# Interface edits in a minibinder for an ArsR family regulator

The target surface covered by the binder is a long, largely hydrophobic helical face in the C-terminal part of the chain, together with an adjoining patch formed by helices nearer the N-terminus. The target is an ArsR family transcriptional regulator from Paenibacillaceae, and the starting design is an 82-residue minibinder with four helices.

Target sequence: MQLALQQYRVDVFKVMAHPLRLQILELLCEGPKGVNELQTRLQSQGSAVSQHLGILKAKHLVIGMKVGTRVVYSVQDPLICDLLFMTKNMFNNQLMSVIDILDTRTH

Starting design: SSLKRIAEEMEGLPIEEQYEVLKEWLKREGIDPKVAYNVFAPLAEEAKEWYKSQGYDDKEVDEALDEFMRNVAERLGLDLNQ

All structures and binding effects described here are computed, and none has been tested by experiment. Edits always refer to binder residues. Each variant is built on and compared with the baseline, meaning the best design up to that point.

## The face around target Phe85 and Met86

When p.Leu22Phe + p.Glu60Asp is modeled, the complex is stabilized. Binder Leu22 in helix 2 rests against target Met86 and Met90, and the larger phenylalanine keeps both while reaching Thr87. In helix 4, binder Asp60 preserves the glutamate's salt bridge to target Arg105. Fuller packing by the ring is a plausible cause, although neither edit is isolated. Both enter the baseline.

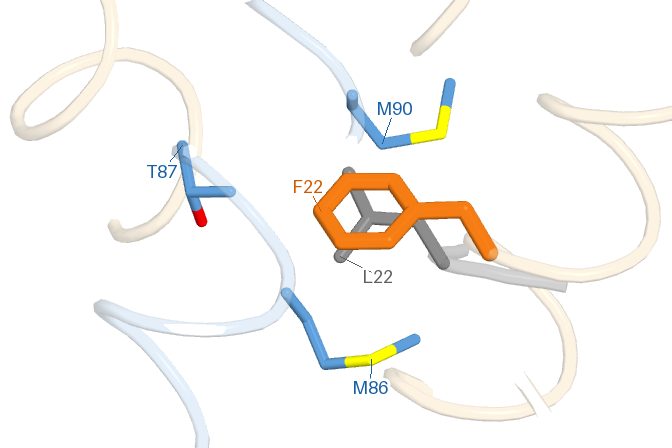
The p.Leu22Phe edit beside target Met86, Thr87 and Met90, with the old side chain gray, the new one orange and target residues blue. Only one of the repeated predictions is pictured each time, with dashes for its possible hydrogen bonds; the discussion ignores those that don't recur across predictions.

For p.Lys4Arg, the predicted effect on binding is essentially null. Binder Lys4 in helix 1 only grazes target Phe85, whereas arginine lies against the ring with the same positive charge. The added contact brings no evident benefit, and lysine stays.

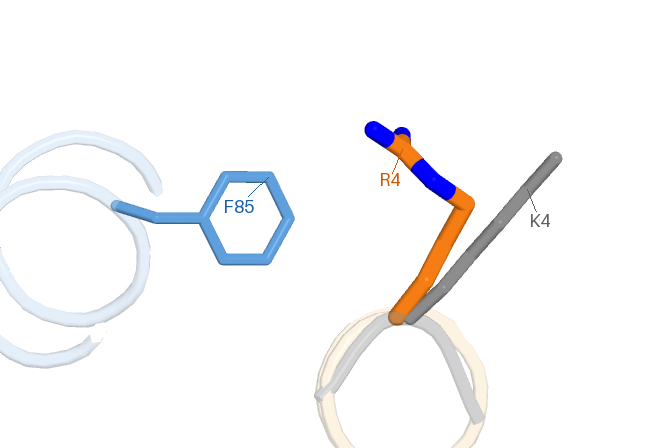
The p.Lys4Arg edit beside target Phe85.

Under p.Phe22Asp, predicted affinity falls sharply. The binder can no longer be placed reliably on the target, so its new contacts are unknown. A short, charged side chain probably cannot replace the ring against target Met86, Thr87 and Met90, where it would shed water with little compensation. The baseline keeps Phe22.

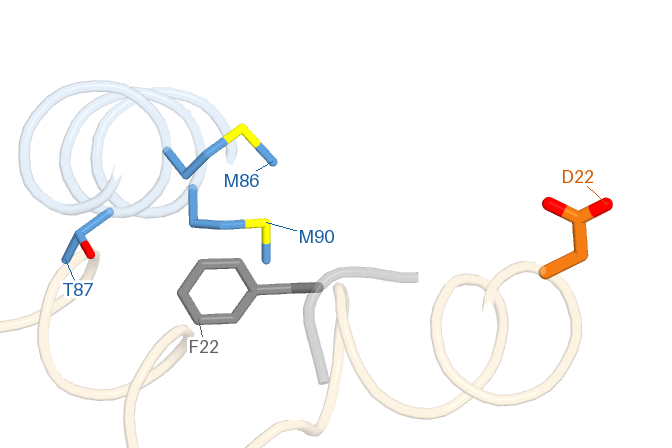
The p.Phe22Asp variant laid onto the baseline pose, with target Met86, Thr87 and Met90.

Modeling p.Leu3Gly leaves the stability of the complex about the same. Binder Leu3 in helix 1 touches target Asp82, Phe85 and Met86. Glycine gives up that packing but forms a backbone hydrogen bond to target Asp82, which also bonds to binder Ser1 and Ser2. These polar contacts may offset the loss. The edit is not retained.

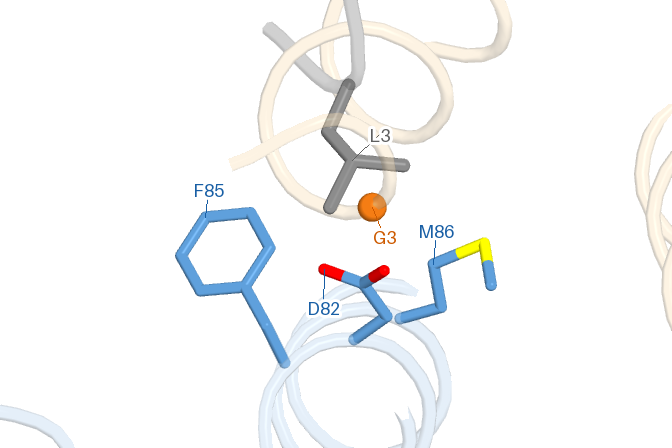
The p.Leu3Gly edit with target Asp82, Phe85 and Met86.

For p.Ala7Leu + p.Glu46His, the computed effect on binding is unfavorable. In helix 1, binder Leu7 exchanges alanine's contact with target Phe85 for Met86 and Asn89. In helix 3, binder His46 loses the glutamate's hydrogen bond to target Gln23 and finds no lasting partner. That loss may contribute, but the two effects cannot be separated. Both edits are dropped.

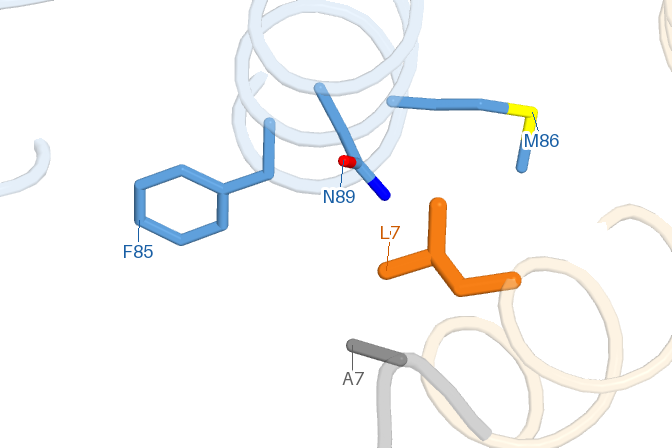
The p.Ala7Leu edit with target Phe85, Met86 and Asn89.

## The regions around target Gln94 and Thr87

Under p.Tyr19Phe + p.Ala44Ile, predicted affinity moves steeply downward. Binder Phe19 in helix 2 still meets target Met90 and Gln94 but lacks the hydroxyl through which tyrosine can hydrogen-bond to Gln94. Binder Ile44 in helix 3 turns a marginal contact with target Phe91 into a full one. Either the missing bond or the added bulk could be responsible, and neither edit is kept.

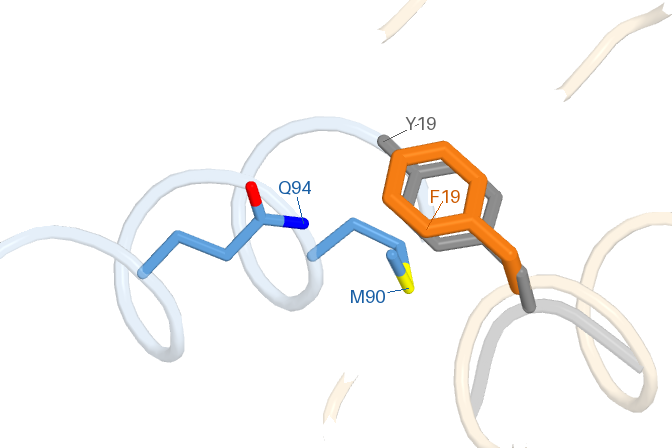
The p.Tyr19Phe edit of this pair, with target Met90 and Gln94.

When p.Val39Ala + p.Arg75Tyr is modeled, the complex is strongly destabilized. Binder Val39 in helix 3 sits against target Leu83, Leu84 and Thr87, while the smaller alanine touches target Phe13 and Met16 instead. In helix 4, binder Tyr75 only brushes target Gln94, to which arginine forms a hydrogen bond. Both the lost packing and the lost bond may matter. The baseline is unchanged.

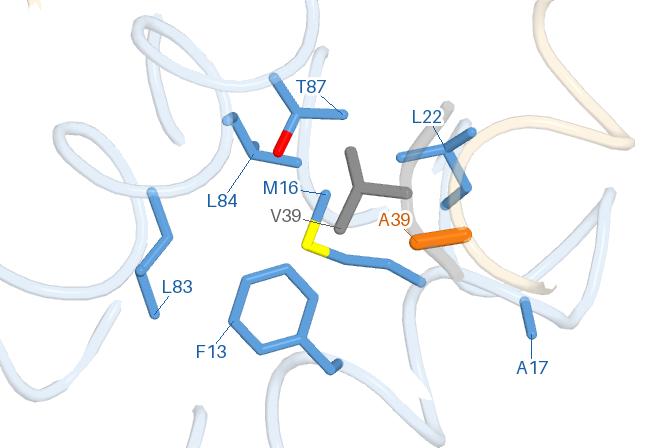
The p.Val39Ala edit among target residues including Phe13, Met16, Leu83, Leu84 and Thr87.

For p.Tyr19Phe alone, the predicted effect on binding is strongly unfavorable. The ring keeps target Met90 but loses both its hydrogen bond and its packing with Gln94. Removing one hydroxyl is therefore enough for a large penalty, without any edit at binder position 44. The bond to target Gln94 probably anchors the ring within otherwise hydrophobic surroundings. Tyrosine stays.

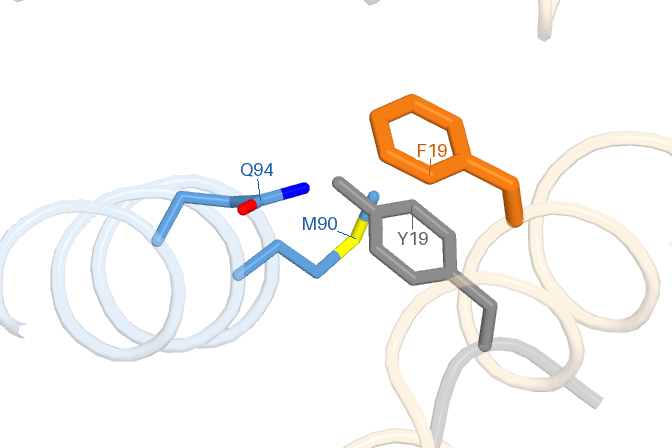
The single edit p.Tyr19Phe, with target Met90 and Gln94.

Under p.Val39Met + p.Phe68Lys, expected affinity drops a long way. Binder Met39 retains target Leu83, Leu84 and Thr87 and adds Met16. In helix 4, binder Lys68 keeps target Gln94 and Val98 and hydrogen-bonds to Ser97, but loses Phe91. Binder Glu46 also comes close to the like-charged target Glu26. A charge on the hydrophobic face, crowding by methionine or this repulsion could each contribute. The pair is discarded.

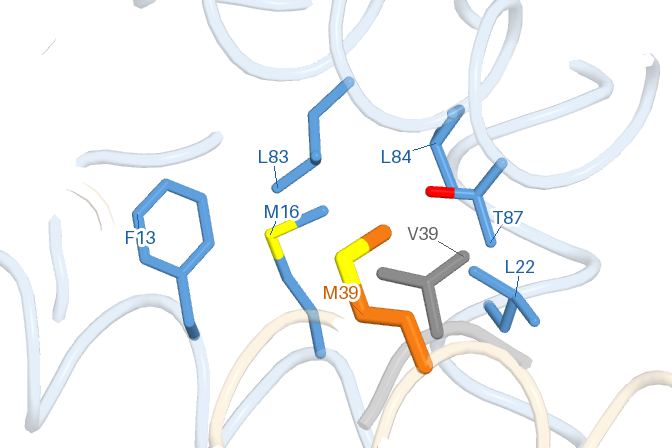
The p.Val39Met edit among target residues including Met16, Leu83, Leu84 and Thr87.

Modeling p.Tyr19Pro + p.Gly30Lys greatly destabilizes the complex, and no dependable binding arrangement emerges. In the baseline, binder Gly30 lies in a loop at the fringe of target Leu5 and Gln6. Proline at binder position 19 removes the side chain that engages target Met90 and Gln94 and may distort helix 2. It is the likelier cause, given the earlier result at that position. Neither edit is retained.

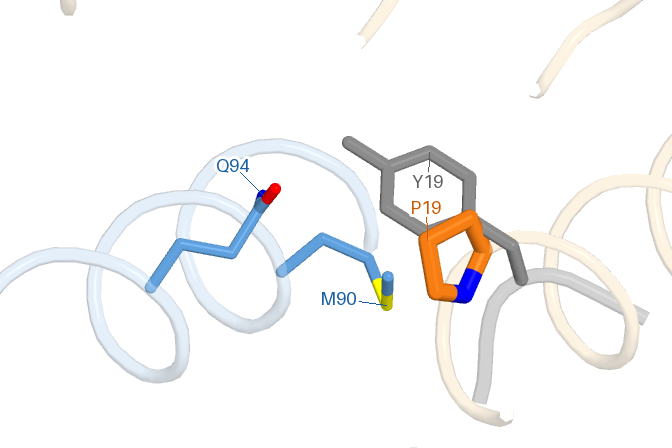
The p.Tyr19Pro edit laid onto the baseline pose, with target Met90 and Gln94.

## The patch around target Ala17 and the neighboring helical face

For p.Ala41Met + p.Pro42Gly, the computed effect on binding is favorable. In helix 3, binder Ala41 has no consistent partner, whereas methionine reaches target Ala17. Binder Pro42 presses against target Ala17, His18, Pro19 and Leu22, which glycine only skims. Nearby, binder Asn38, Val39 and Glu45 gain contacts with target Phe13, Met16 and Pro19, respectively, although binder Asp60 loses its salt bridge. Removing proline may let the helix settle more closely, but the credit belongs to the pair. Both edits join the baseline.

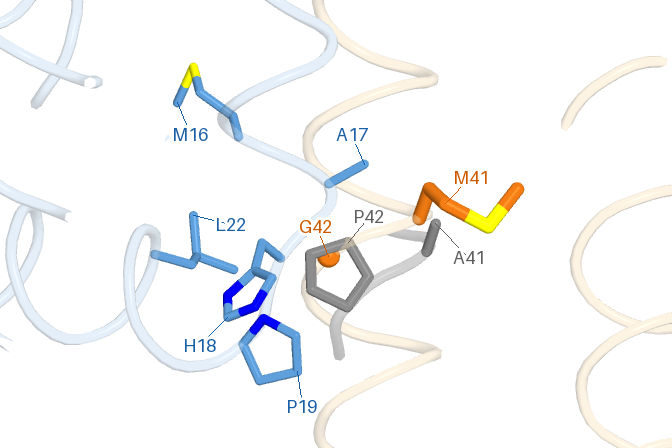
The p.Ala41Met + p.Pro42Gly edits with target Met16, Ala17, His18, Pro19 and Leu22.

Under p.Ala7Leu + p.Gln18Leu, predicted affinity hardly moves. Binder Leu7 keeps target Phe85 and adds Met86. In helix 2, binder Leu18 maintains contact with target Met90 but cannot form glutamine's hydrogen bond to Asn93. Either both changes are minor or they cancel, and they are not carried forward.

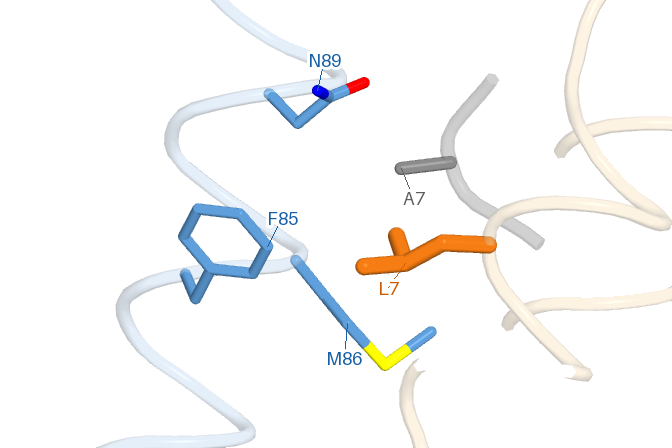
The p.Ala7Leu edit near target Phe85, Met86 and Asn89.

When p.Leu26Met is modeled, the complex is practically unaffected. Binder Leu26 in helix 2 scarcely reaches target Leu83, and methionine makes no persistent target contact. Exchanging similar hydrophobic residues probably matters little where so little surface is shared. Leucine remains.

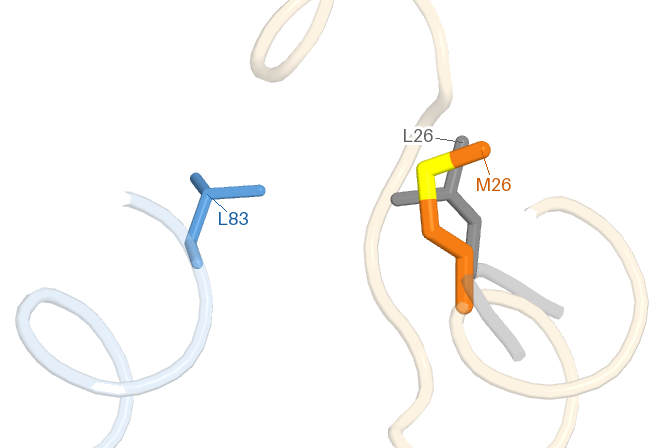
The p.Leu26Met edit beside target Leu83.

For p.Asn38Gly, the predicted effect on binding is favorable. Binder Asn38 in helix 3 lies against target Phe13 and Lys14, while glycine makes only glancing contact with target Phe13, Met16 and Ala17. Its neighbors gain, with binder Tyr37 meeting target Phe13 and binder Val39 reaching target Leu22, although some packing further along the helix is lost. Removing the side chain plausibly makes room for a closer fit. The baseline takes up Gly38.

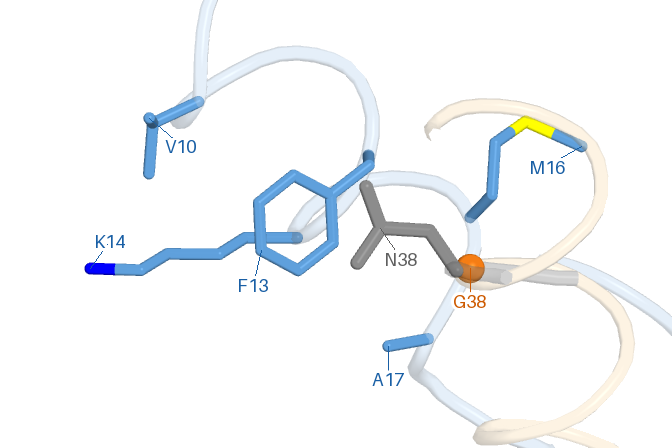
The p.Asn38Gly edit with target Val10, Phe13, Lys14, Met16 and Ala17.

## Target Phe85 and the two terminal stretches

Under p.Ala7Val + p.Lys34Leu, computed affinity stays about level. Binder Val7 adds target Asn89 to the existing Phe85 contact, and binder Leu34 in helix 3 adds target Arg9 to Phe13. Meanwhile, binder Gln18 loses its hydrogen bond to target Asn93. The extra packing yields no clear net gain, and the baseline stands.

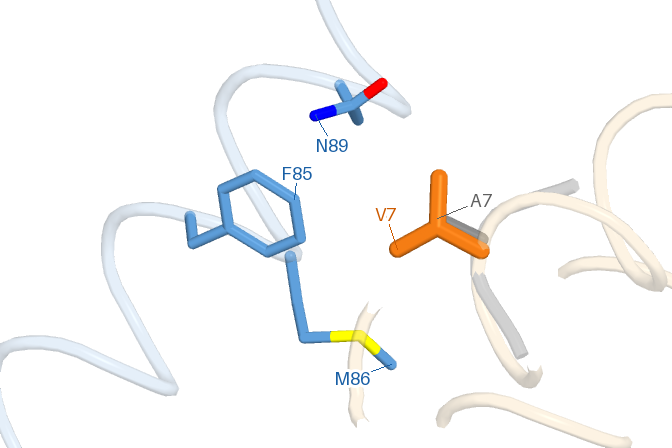
The p.Ala7Val edit with target Phe85, Met86 and Asn89.

Modeling p.Ala7Val + p.Ala64Leu leaves the complex about as stable as the baseline. Binder Val7 again touches target Phe85 and Asn89. In helix 4, binder Ala64 meets only target Leu102, whereas leucine also spans Ile101 and Arg105. Losses elsewhere, including the bond to target Asn93, may balance this wider coverage. Neither edit is adopted.

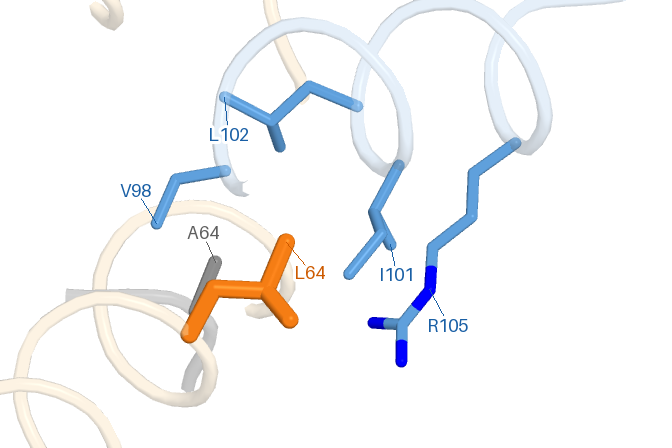
The p.Ala64Leu edit with target Val98, Ile101, Leu102 and Arg105.

For p.Ala7Val + p.Asp32Ser, the expected effect on binding is close to null. The contact of binder Val7 with target Asn89 recurs, as does the loss of the bond to target Asn93. Binder Asp32 sits in a loop just within reach of target Leu5, and serine lightly brushes both Leu5 and Tyr8, probably too loosely to matter. The pair is set aside.

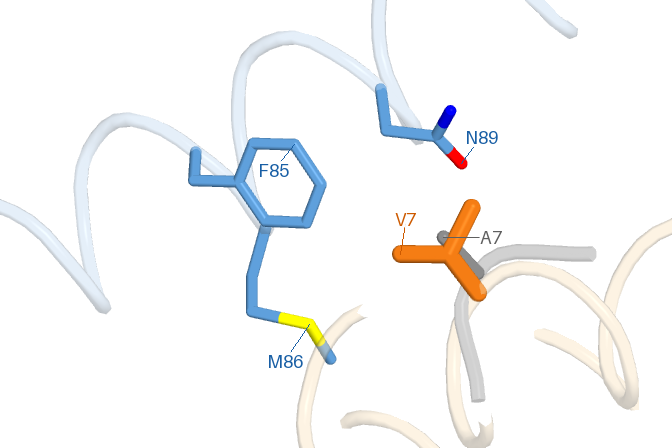
The p.Ala7Val edit beside target Phe85, Met86 and Asn89.

Under p.Glu29Lys + p.Phe68Val, predicted affinity is nearly unchanged. Binder residue 29 in helix 2 touches target Leu79 with either charge. Binder Val68 largely withdraws from target Phe91, Gln94 and Val98, but binder Ala44 and Leu65 now meet target Phe91, perhaps compensating. The ring thus appears dispensable here, suggesting that the earlier penalty with p.Val39Met + p.Phe68Lys involves more than its removal. The edits are not kept.

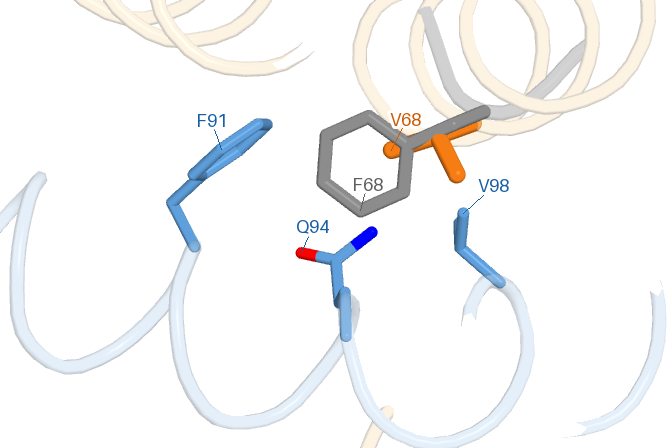
The p.Phe68Val edit with target Phe91, Gln94 and Val98.

When p.Asp32Ser + p.Lys34Leu is modeled, the complex is essentially unaffected. Binder Ser32 trades a faint contact with target Leu5 for one with Tyr8, and binder Leu34 keeps target Phe13 while adding Val10. Removing these two charges together appears to matter little, and the baseline is retained.

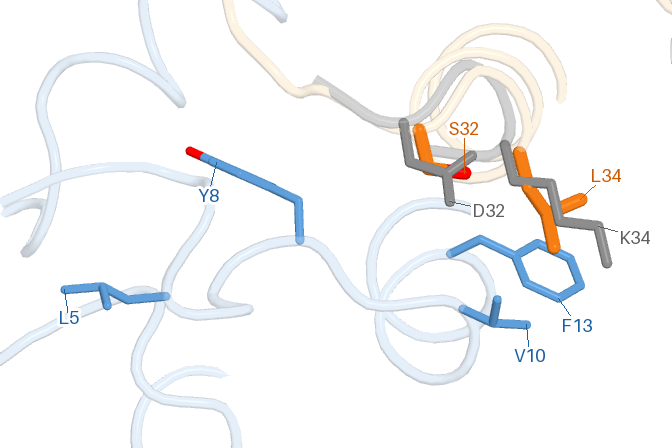
The p.Asp32Ser + p.Lys34Leu edits with target Leu5, Tyr8, Val10 and Phe13.

## The whole interface

The best design overall carries p.Leu22Phe + p.Asn38Gly + p.Ala41Met + p.Pro42Gly + p.Glu60Asp. Its predicted binding is far better than that of the starting design, and its interface is modeled with confidence.

Final design: SSLKRIAEEMEGLPIEEQYEVFKEWLKREGIDPKVAYGVFMGLAEEAKEWYKSQGYDDKDVDEALDEFMRNVAERLGLDLNQ

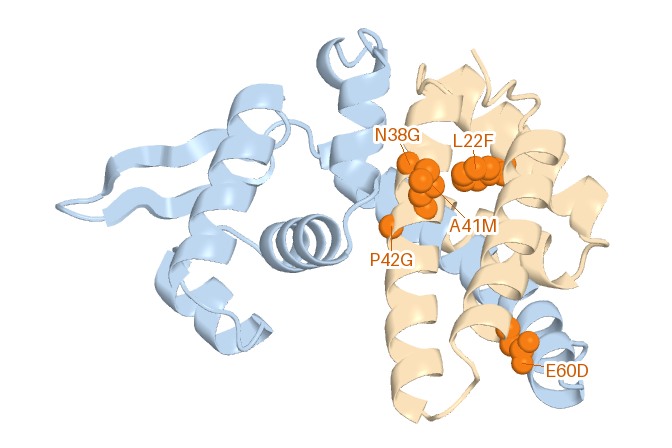
The final complex, with the target pale blue, the binder pale orange and side chains that differ from the start as orange spheres.

The predictions favor a binder that covers the target's hydrophobic helical face while supplying a polar partner for target Gln94. Binder position 19 calls for tyrosine, since even phenylalanine is heavily penalized. Position 22 suits a large hydrophobic residue against target Met86, Thr87 and Met90. Binder Phe40, Leu43, Tyr51 and Tyr56 extend the coverage through target Phe91 to Leu102, although no variant tests them.

Where helix 3 crosses the target surface from Phe13 to Leu22, the models favor minimal bulk at binder positions 38 and 42, with the glycine at 42 accompanied by Met41. Valine remains the supported choice at binder position 39, though its replacements appear only in paired edits. Extra contacts at binder positions 4, 7, 34 and 64 bring no clear predicted gain. The changes most clearly to avoid are removing the hydroxyl of binder Tyr19 and placing aspartate at position 22. Paired edits also argue, less firmly, against lysine at binder position 68 and against giving up the hydrogen bonds of binder Glu46 and Arg75.